Student: The site includes a tryptophan, its broad ring carried on a strand near a histidine and a valine. The target is an HNH endonuclease from Hyphomicrobiales, possibly just one domain, and the binder is a nanobody, numbered sequentially along its chain.

Target: MTQSLDEILEILREAINTRKQVTGMSNNYYREFCPHVLGRKGNAWHVHVWQFAGESERGGIPDWRCYDLANLYQLKLRDGDWQRGHTKGLGSQTCVKIIDTVVAPEFAAVIRSY

Starting nanobody: QVQLVESGGGLVQAGGSLRLSCAASGRTFSILFTGWFRQAPGKEREFVAVVTGGNGATDYAHSVKGRFTISRDNAKNTVYLQMNSLKPEDTAVYYCAVATTFSPDLEFDYWGQGTQVTVSS

Predicted structure:
């Protein structure tokens, strides 16, 4: 019924490390997402994700979201295409300050600009 | 802000080994990725290897897979590049760099000064 923080962390770590999709609830909205950065902001755990389907109070799907792990429940891993998200104009993410887990970059996608 | 200092470069004969170090200071807890890049004379800077913050996942350029290993010592805030089976084409200035902002395009925002690696025949 209720997932523990440790269970949620393990699901998110596995999703990030193996590039799996996640489905579940955040703030009572159903979400489908690819998590990219997991860690802490202050004493709270957060995850920076690309939400590509489901619901949002404010609309605007797909988009980047910052979920507080305290509001996550019914998370499940799902196989499917990894979604990298859109990047142009994306500033510094402020969701996570102390890094636990971050998706490994693909070297073929490295853009070098001066 | 993050400051980076590379060391460990030098002259080595082909087939030899070197270990580069990248010591980080400042706001190191915000580092998402640490990478090594290199630039040979007359060429564009190219990606060599990367390691993620926290979980330590790695990736490598095809040209160095199996010969180079990136690793991290969290206690020292230092990232290493172990370079084995060196070839003359590995001759370059090696730079470490960090990304402190997330971008799917993987942009690095702080760079070291570079350390010269020269591999002789």
């Amino acid at each position: 019924m209720t997932q523990s923080l440790d269970e949620i962390l393990e699901i998110l770590r596995e999703a990030i490390n193996t590039r799996k999709q996640v489905t579940g609830m955040s703030n009572n909205y159903y979400r489908e997402f690819c998590p990219h950065v997991l860690g802490r902001k202050g004493n709270a755990w957060h995850v920076h994700v690309w939400q590509f389907a489901g619901e949002s109070e404010r609309g605007g799907i797909p988009d980047w979201r910052c979920y507080d792990l305290a509001n996550l429940y019914q998370l499940k891993l799902r196989d499917g295409d990894w979604q990298r998200g859109h990047t142009k104009g994306l500033g510094s993410q402020t969701c996570v300050k102390i890094i636990d887990t971050v998706v490994a970059p693909e070297f073929a996608a490295v853009i070098r600009s001066y | 802000q993050v400051q980076l200092v590379e060391s460990g470069g030098g002259l080595v004969q082909a087939g030899g080994s070197l270990r580069l170090s990248c010591a980080a200071s400042g706001r190191t807890f915000s580092i998402l990725f640490t990478g090594w890049f290199r630039q040979a004379p007359g060429k564009e800077r190219e990606f060599v290897a990367v390691v993620t913050g926290g979980n330590g996942a790695t990736d490598y350029a095809h040209s160095v897979k199996g010969r180079f290993t990136i690793s991290r010592d969290n206690a020292k805030n230092t990232v290493y590049l172990q370079m084995n089976s060196l070839k003359p084409e590995d001759t370059a200035v090696y730079y470490c760099a960090v990304a402190t902002t997330f971008s799917p395009d993987l942009e690095f925002d702080y760079w070291g000064q570079g350390t010269q690696v020269t591999v002789s025949s």

Tutor: That tryptophan is the target's W64. The structures and changes in binding we discuss are all computed, with nothing measured at the bench. Each candidate is compared with its parent, the best design so far.

Student: What does F33Q/L106M do, in the binder's CDR1 and CDR3?

Tutor: It is predicted to bind more weakly. In the parent, F33 rests on the target's V102 and P105, and L106 on its P105 and V110. The candidate has no reliable pose. Polar glutamine may suit that greasy patch poorly, but either mutation could be responsible.

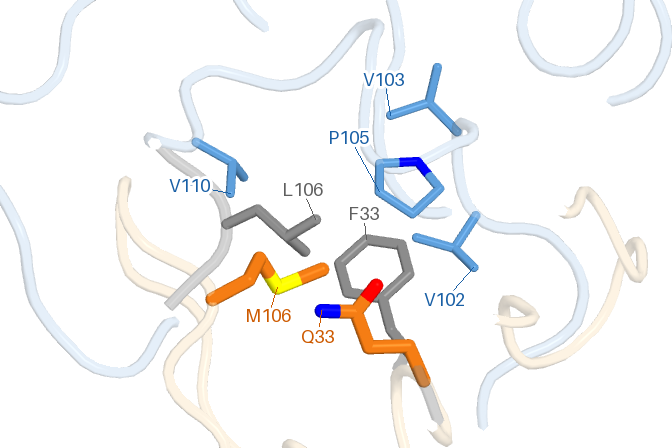
F33Q/L106M by target V102, P105 and V110, with old side chains gray, new ones orange and target residues blue. Each close-up shows one of several predicted models, with close polar atoms joined by dashes; the text follows the consensus of the predictions, so the two can differ.

Student: And T52I/A57G in CDR2?

Tutor: Predicted binding is reduced. T52 lies against the target's V102 and A104, and A57 grazes A104. Isoleucine adds bulk and glycine loosens the backbone, but the new placement is too uncertain to say which matters.

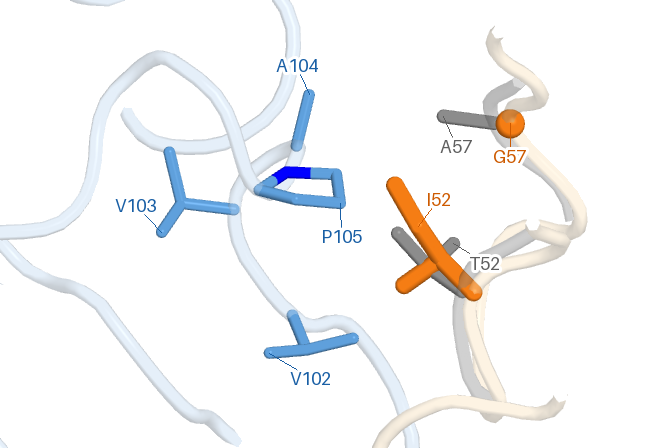
T52I/A57G near target V102, A104 and P105.

Student: How about adding a hydroxyl with F29Y?

Tutor: Predicted binding is essentially unchanged, so the parent stays. Either ring only brushes the target's K97, I98 and I99, which probably leaves the hydroxyl little to do. Elsewhere, the binder's F102 loses contact with target V103.

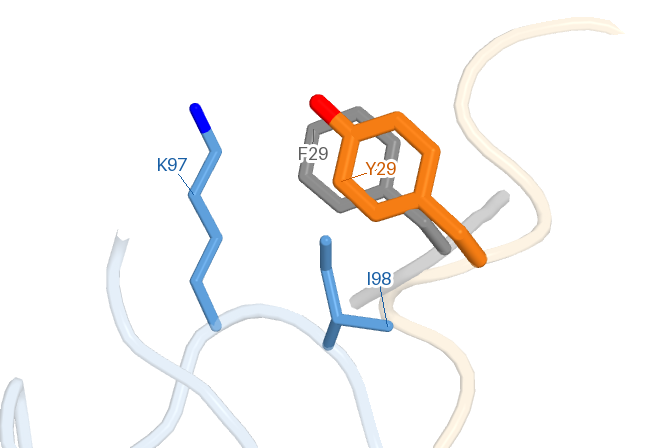
F29Y beside target K97 and I98.

Student: What about A57P/P104R?

Tutor: This is a poorer predicted binder, with no dependable pose. The binder's P104 normally sits against target R84 and T87 and makes a backbone hydrogen bond to R84. Arginine would sacrifice rigidity and bring positive charge near R84, though proline at 57 could also distort CDR2.

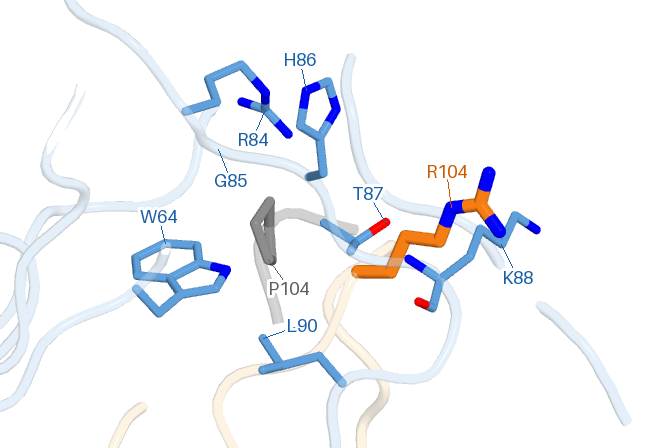
P104R laid onto the parent's pose, near target W64, R84 and T87.

Student: Suppose we make N55T alone.

Tutor: The predicted effect is negative. N55 hydrogen-bonds to the target's N17 and the backbone of V102, pairs backbone to backbone with D100, and leans on T101. The new contacts are unresolved, but threonine, though polar, probably cannot reproduce the amide's reach and geometry.

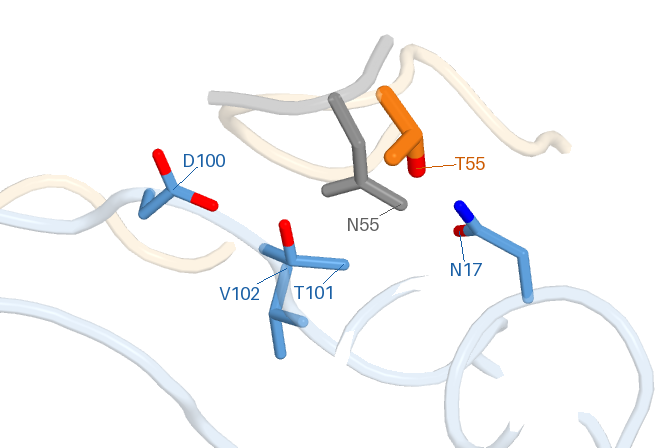
N55T among target N17, D100, T101 and V102.

Student: What happens with F102S/D105S in CDR3?

Tutor: The pair is computed to be unfavorable, and the pose becomes uncertain. The binder's F102 nestles among target H36, V37, W64 and V103, while D105 hydrogen-bonds to target T87. Serine cannot fill the ring's space and may fall short of T87, so both are suspects.

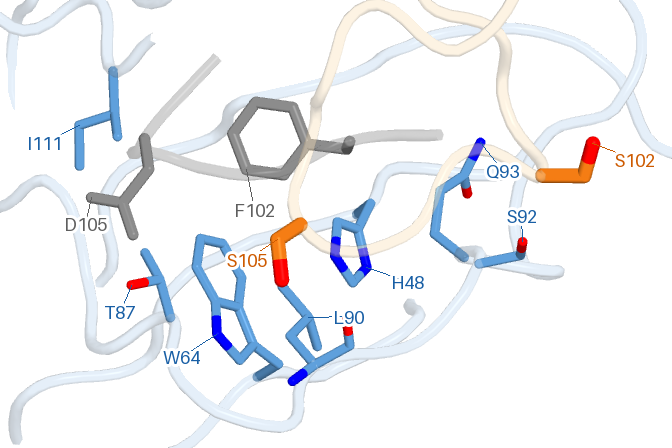
F102S/D105S laid onto the parent's pose, near target W64, T87 and Q93.

Student: And V50P in CDR2?

Tutor: It is predicted to bind more weakly. V50 has no lasting contact with the target, and the candidate cannot be placed reliably, so contacts offer no explanation. Proline lacks a backbone NH and may disturb the nanobody's own structure.

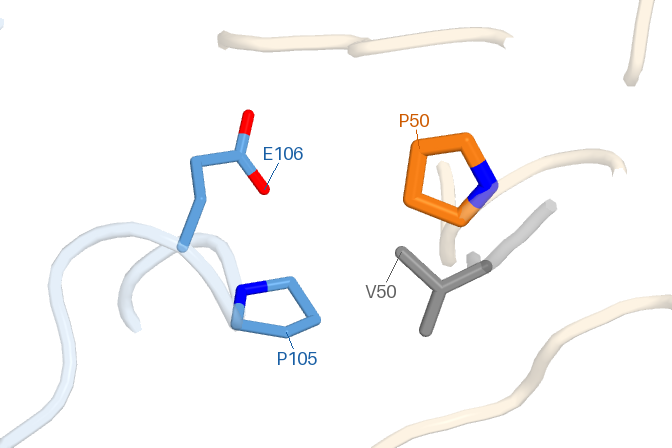
V50P with target P105 and E106.

Student: How does F29N/D59V fare?

Tutor: Predicted binding is improved, making this the new parent. N29 forms a backbone-to-backbone hydrogen bond with target I99, which F29 only skimmed. V59 gives up the aspartate's hydrogen bond to the backbone of target F107 but packs against both P105 and F107, a plausible home for a nonpolar side chain. The binder's H62 also reaches F107, and its F102 trades target V103 for H48. Neither mutation can take the credit alone.

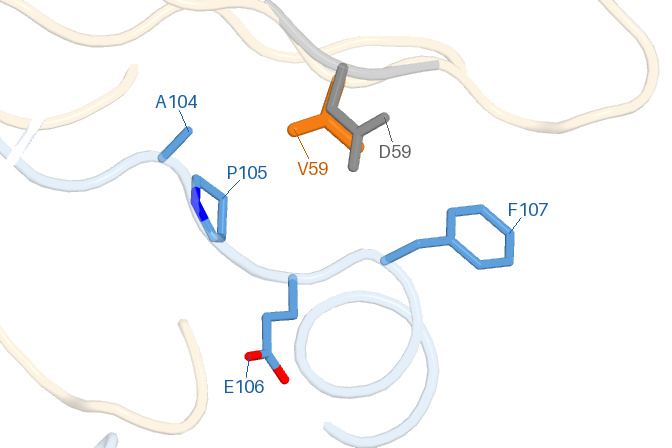
D59V beside target P105 and F107.

Student: From that parent, what does F33V/F102S do?

Tutor: It is a far poorer predicted binder, without a trustworthy pose. Two binder rings go at once: F33 from target V102 and P105, and F102 from the pocket by W64. Smaller side chains would probably leave gaps in both places.

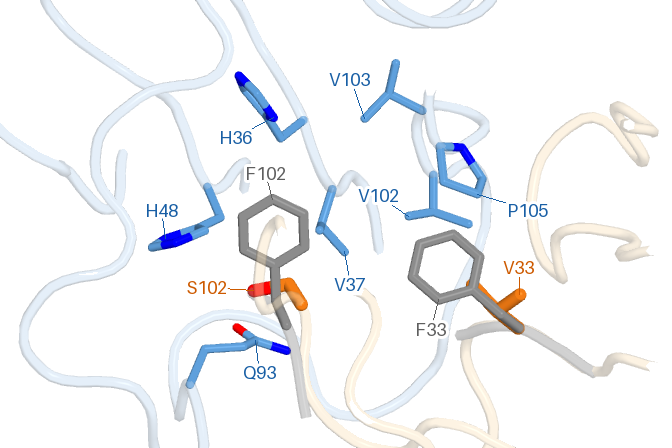
F33V/F102S laid onto the parent's pose, near target H36, V37, V102 and P105.

Student: What about S30R/G54S?

Tutor: Predicted binding is sharply reduced, and the placement is unclear. S30 just reaches target K97 and I99, and G54 just reaches I99 and D100. Such light contacts explain little. Arginine might be repelled by K97, or the CDR2 turn might need glycine's flexibility.

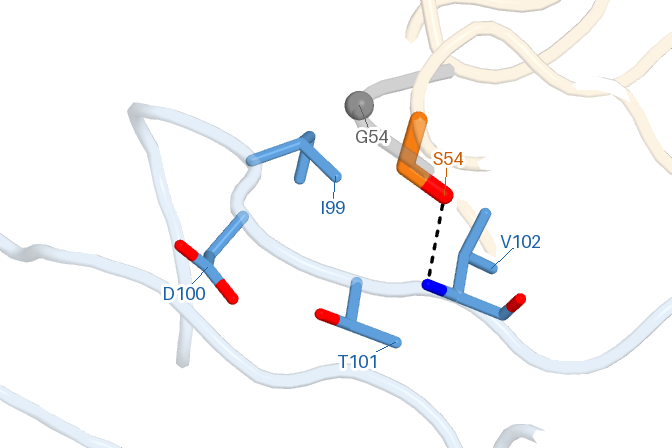
G54S near target I99, D100 and T101.

Student: And T52S/G54E?

Tutor: The predicted effect is strongly negative, with no settled pose. Serine removes a methyl from the binder's T52, which rests on target V102 and A104, while glutamate brings negative charge toward target D100. Both substitutions of G54 accompany large predicted losses, though neither comes alone.

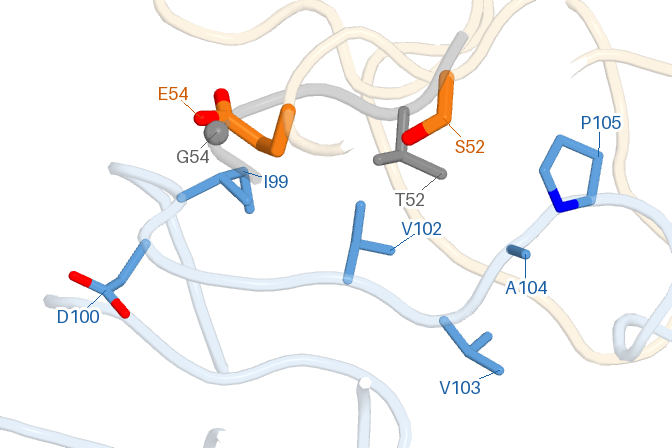
T52S/G54E near target D100, V102 and A104.

Student: What comes of L32M/L106Y?

Tutor: This candidate is predicted to bind more tightly and becomes the parent. M32 keeps the leucine's contacts with target V37, I99 and V102 and adds Q93. L106 touched target P105 and made a backbone hydrogen bond to S113; Y106 loses that bond but spreads over A104, P105, V110 and I111. The binder's F47 shifts from target F107 to A108, among other rearrangements. Broader nonpolar coverage may explain the gain, though the two contributions cannot be separated.

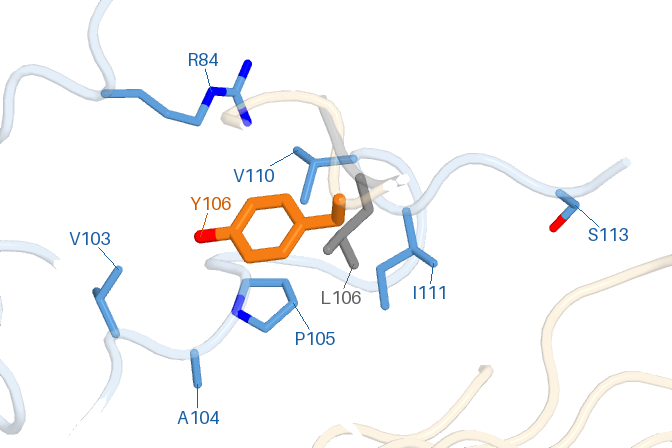
L106Y against target A104, P105, V110 and I111.

Student: Now N55F, in CDR2?

Tutor: It is predicted to bind much more weakly, with no convincing pose. A phenyl ring cannot replace the amide's hydrogen bonds around target N17 and V102. Together with N55T, this suggests the position needs both asparagine's shape and its polarity.

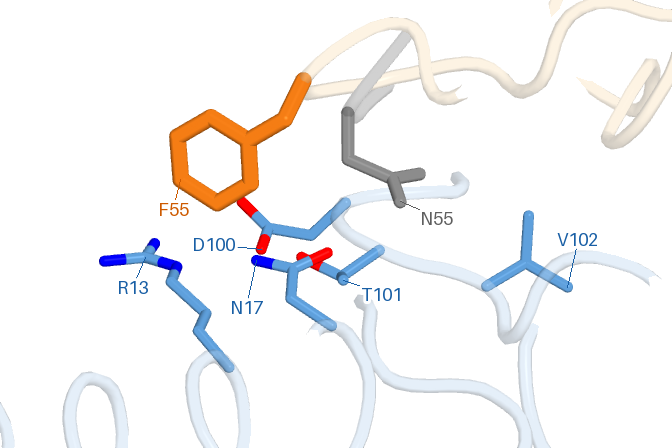
N55F laid onto the parent's pose, near target N17, D100 and V102.

Student: What does S30G/E107R do?

Tutor: It is a better predicted binder, and both mutations carry forward. G30 grazes target K97 and I99 as serine did. The binder's E107 had a salt bridge with target R112, whereas R107 lies against R112 despite their like charges. However, the binder's D105 now makes a salt bridge to R112, its R45 hydrogen-bonds to the backbone of target S113, and its P104 touches target H86. These gains may outweigh the repulsion, but which mutation drives them is unknown.

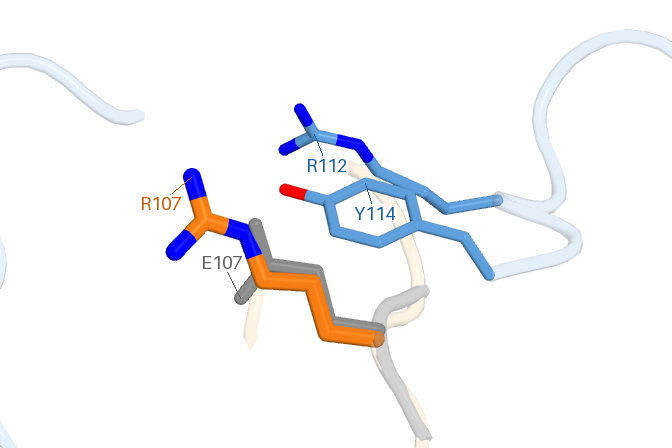
E107R beside target R112 and Y114.

Student: And T100V in CDR3?

Tutor: That is computed to be favorable, so it joins the parent. Neither side chain makes steady contact with the target. Nearby, the binder's F102 gains a backbone hydrogen bond to target Q93, while D105 stops packing against target T87. Swapping a hydroxyl for a methyl may act indirectly, by adjusting the loop.

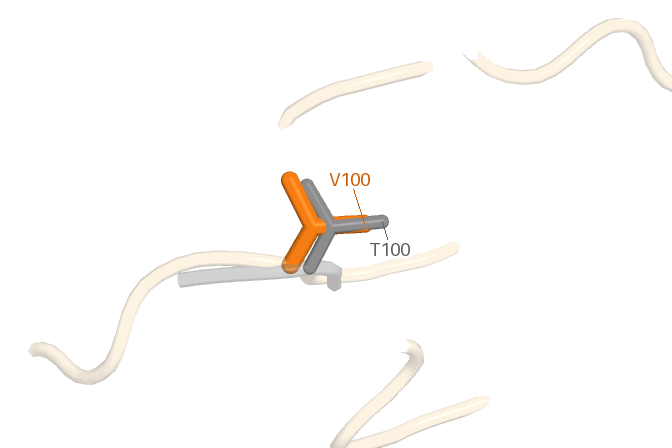
T100V, with no target residue close enough to draw.

Student: How about N29L/I31W in CDR1?

Tutor: Predicted binding is greatly reduced, and the pose is in doubt. N29 supplies the backbone hydrogen bond to target I99, which I31 only brushes. Leucine could make the same bond in principle, so a reshaped loop or crowding by tryptophan may be the cause.

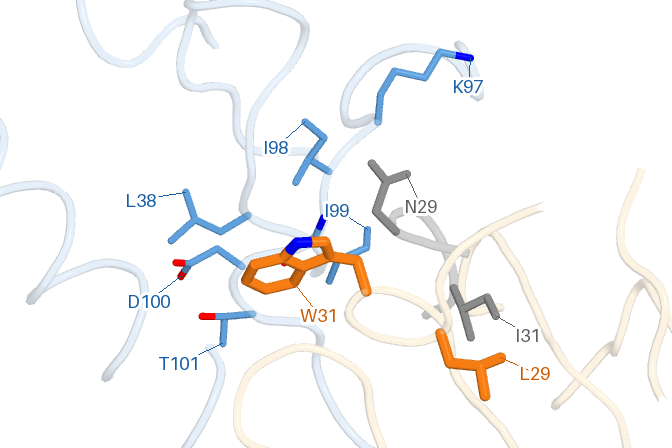
N29L/I31W laid onto the parent's pose, near target K97, I98 and I99.

Student: What about G53A/F102L?

Tutor: The pair is computed to be highly unfavorable, with no firm placement. Leucine is hydrophobic but lacks the flat ring that the binder's F102 sets among target H36, V37, W64 and V103. Alanine could also strain CDR2 where G53 skims target I99 and V102.

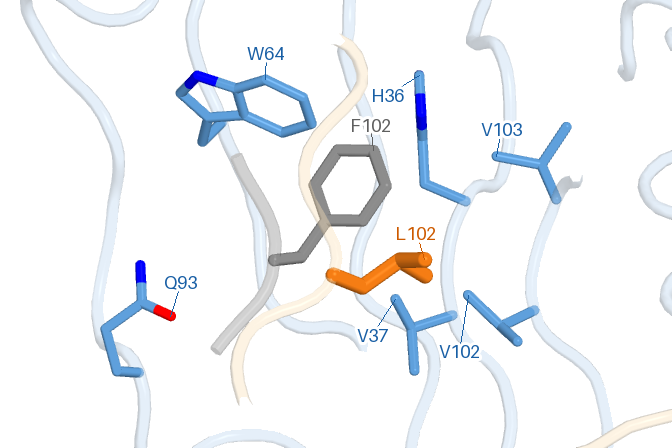
F102L laid onto the parent's pose, near target H36, V37 and W64.

Student: And V59W/Y106W?

Tutor: It is a much poorer predicted binder. V59 touches target F107 and A108, but W59 reaches only P105. W106 keeps target P105 and I111 and adds A108, yet loses the tyrosine's A104 and V110. The binder's F37, F47 and T52 each lose a contact too, suggesting that the extra bulk pries the surfaces apart.

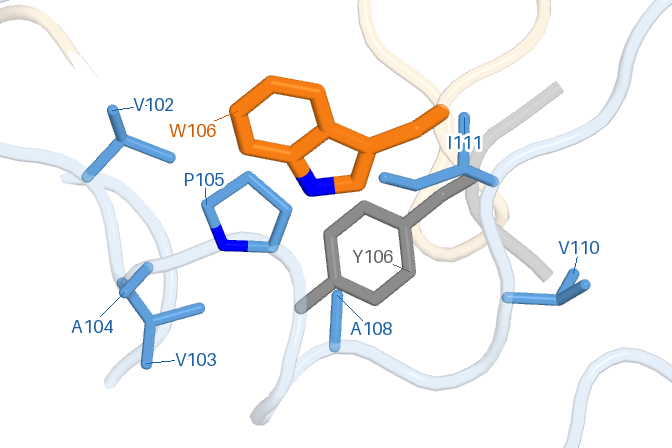
Y106W near target A104, P105, A108, V110 and I111.

Student: Which design comes out best overall?

Tutor: The one carrying F29N/S30G/L32M/D59V/T100V/L106Y/E107R. It is predicted to bind far more tightly than the start, and its interface is modelled with confidence.

Final nanobody: QVQLVESGGGLVQAGGSLRLSCAASGRTNGIMFTGWFRQAPGKEREFVAVVTGGNGATVYAHSVKGRFTISRDNAKNTVYLQMNSLKPEDTAVYYCAVAVTFSPDYRFDYWGQGTQVTVSS

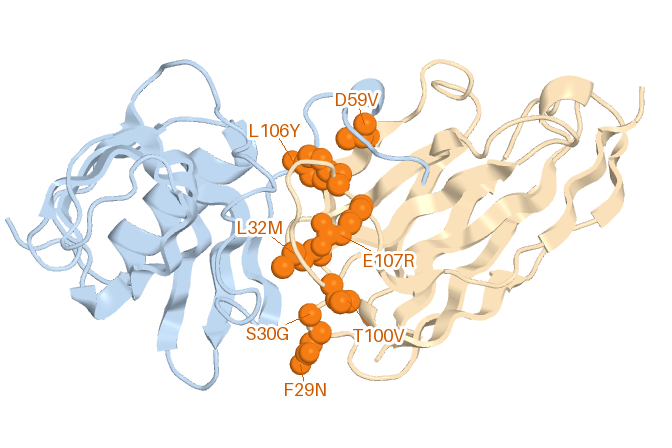
The final complex, with the target pale blue, the binder pale orange and side chains that differ from the start as orange spheres.

Student: So what does this target want from a binder?

Tutor: The predictions favor nonpolar packing with a few precise polar contacts. The binder's F102 fills the pocket at target H36, V37 and W64, with P104 against target R84 through T87. Binder M32, F33 and T52 gather around target V102, while V59, Y106 and framework F37 and F47 cover the target's stretch from A104 to S113.

For polar contacts, they favor asparagine at binder 55, reaching target N17 and the V102 backbone, a backbone bond from binder 29 to target I99, and aspartate at binder 105 opposite target R112. Valine at binder 100 appears to help indirectly.

The predictions argue against threonine or phenylalanine at binder 55 and proline at 50. More tentatively, since these mutations come in pairs, they favor keeping the rings at binder 33 and 102 and the glycines at 53 and 54, and avoiding tryptophan at 31, 59 and 106.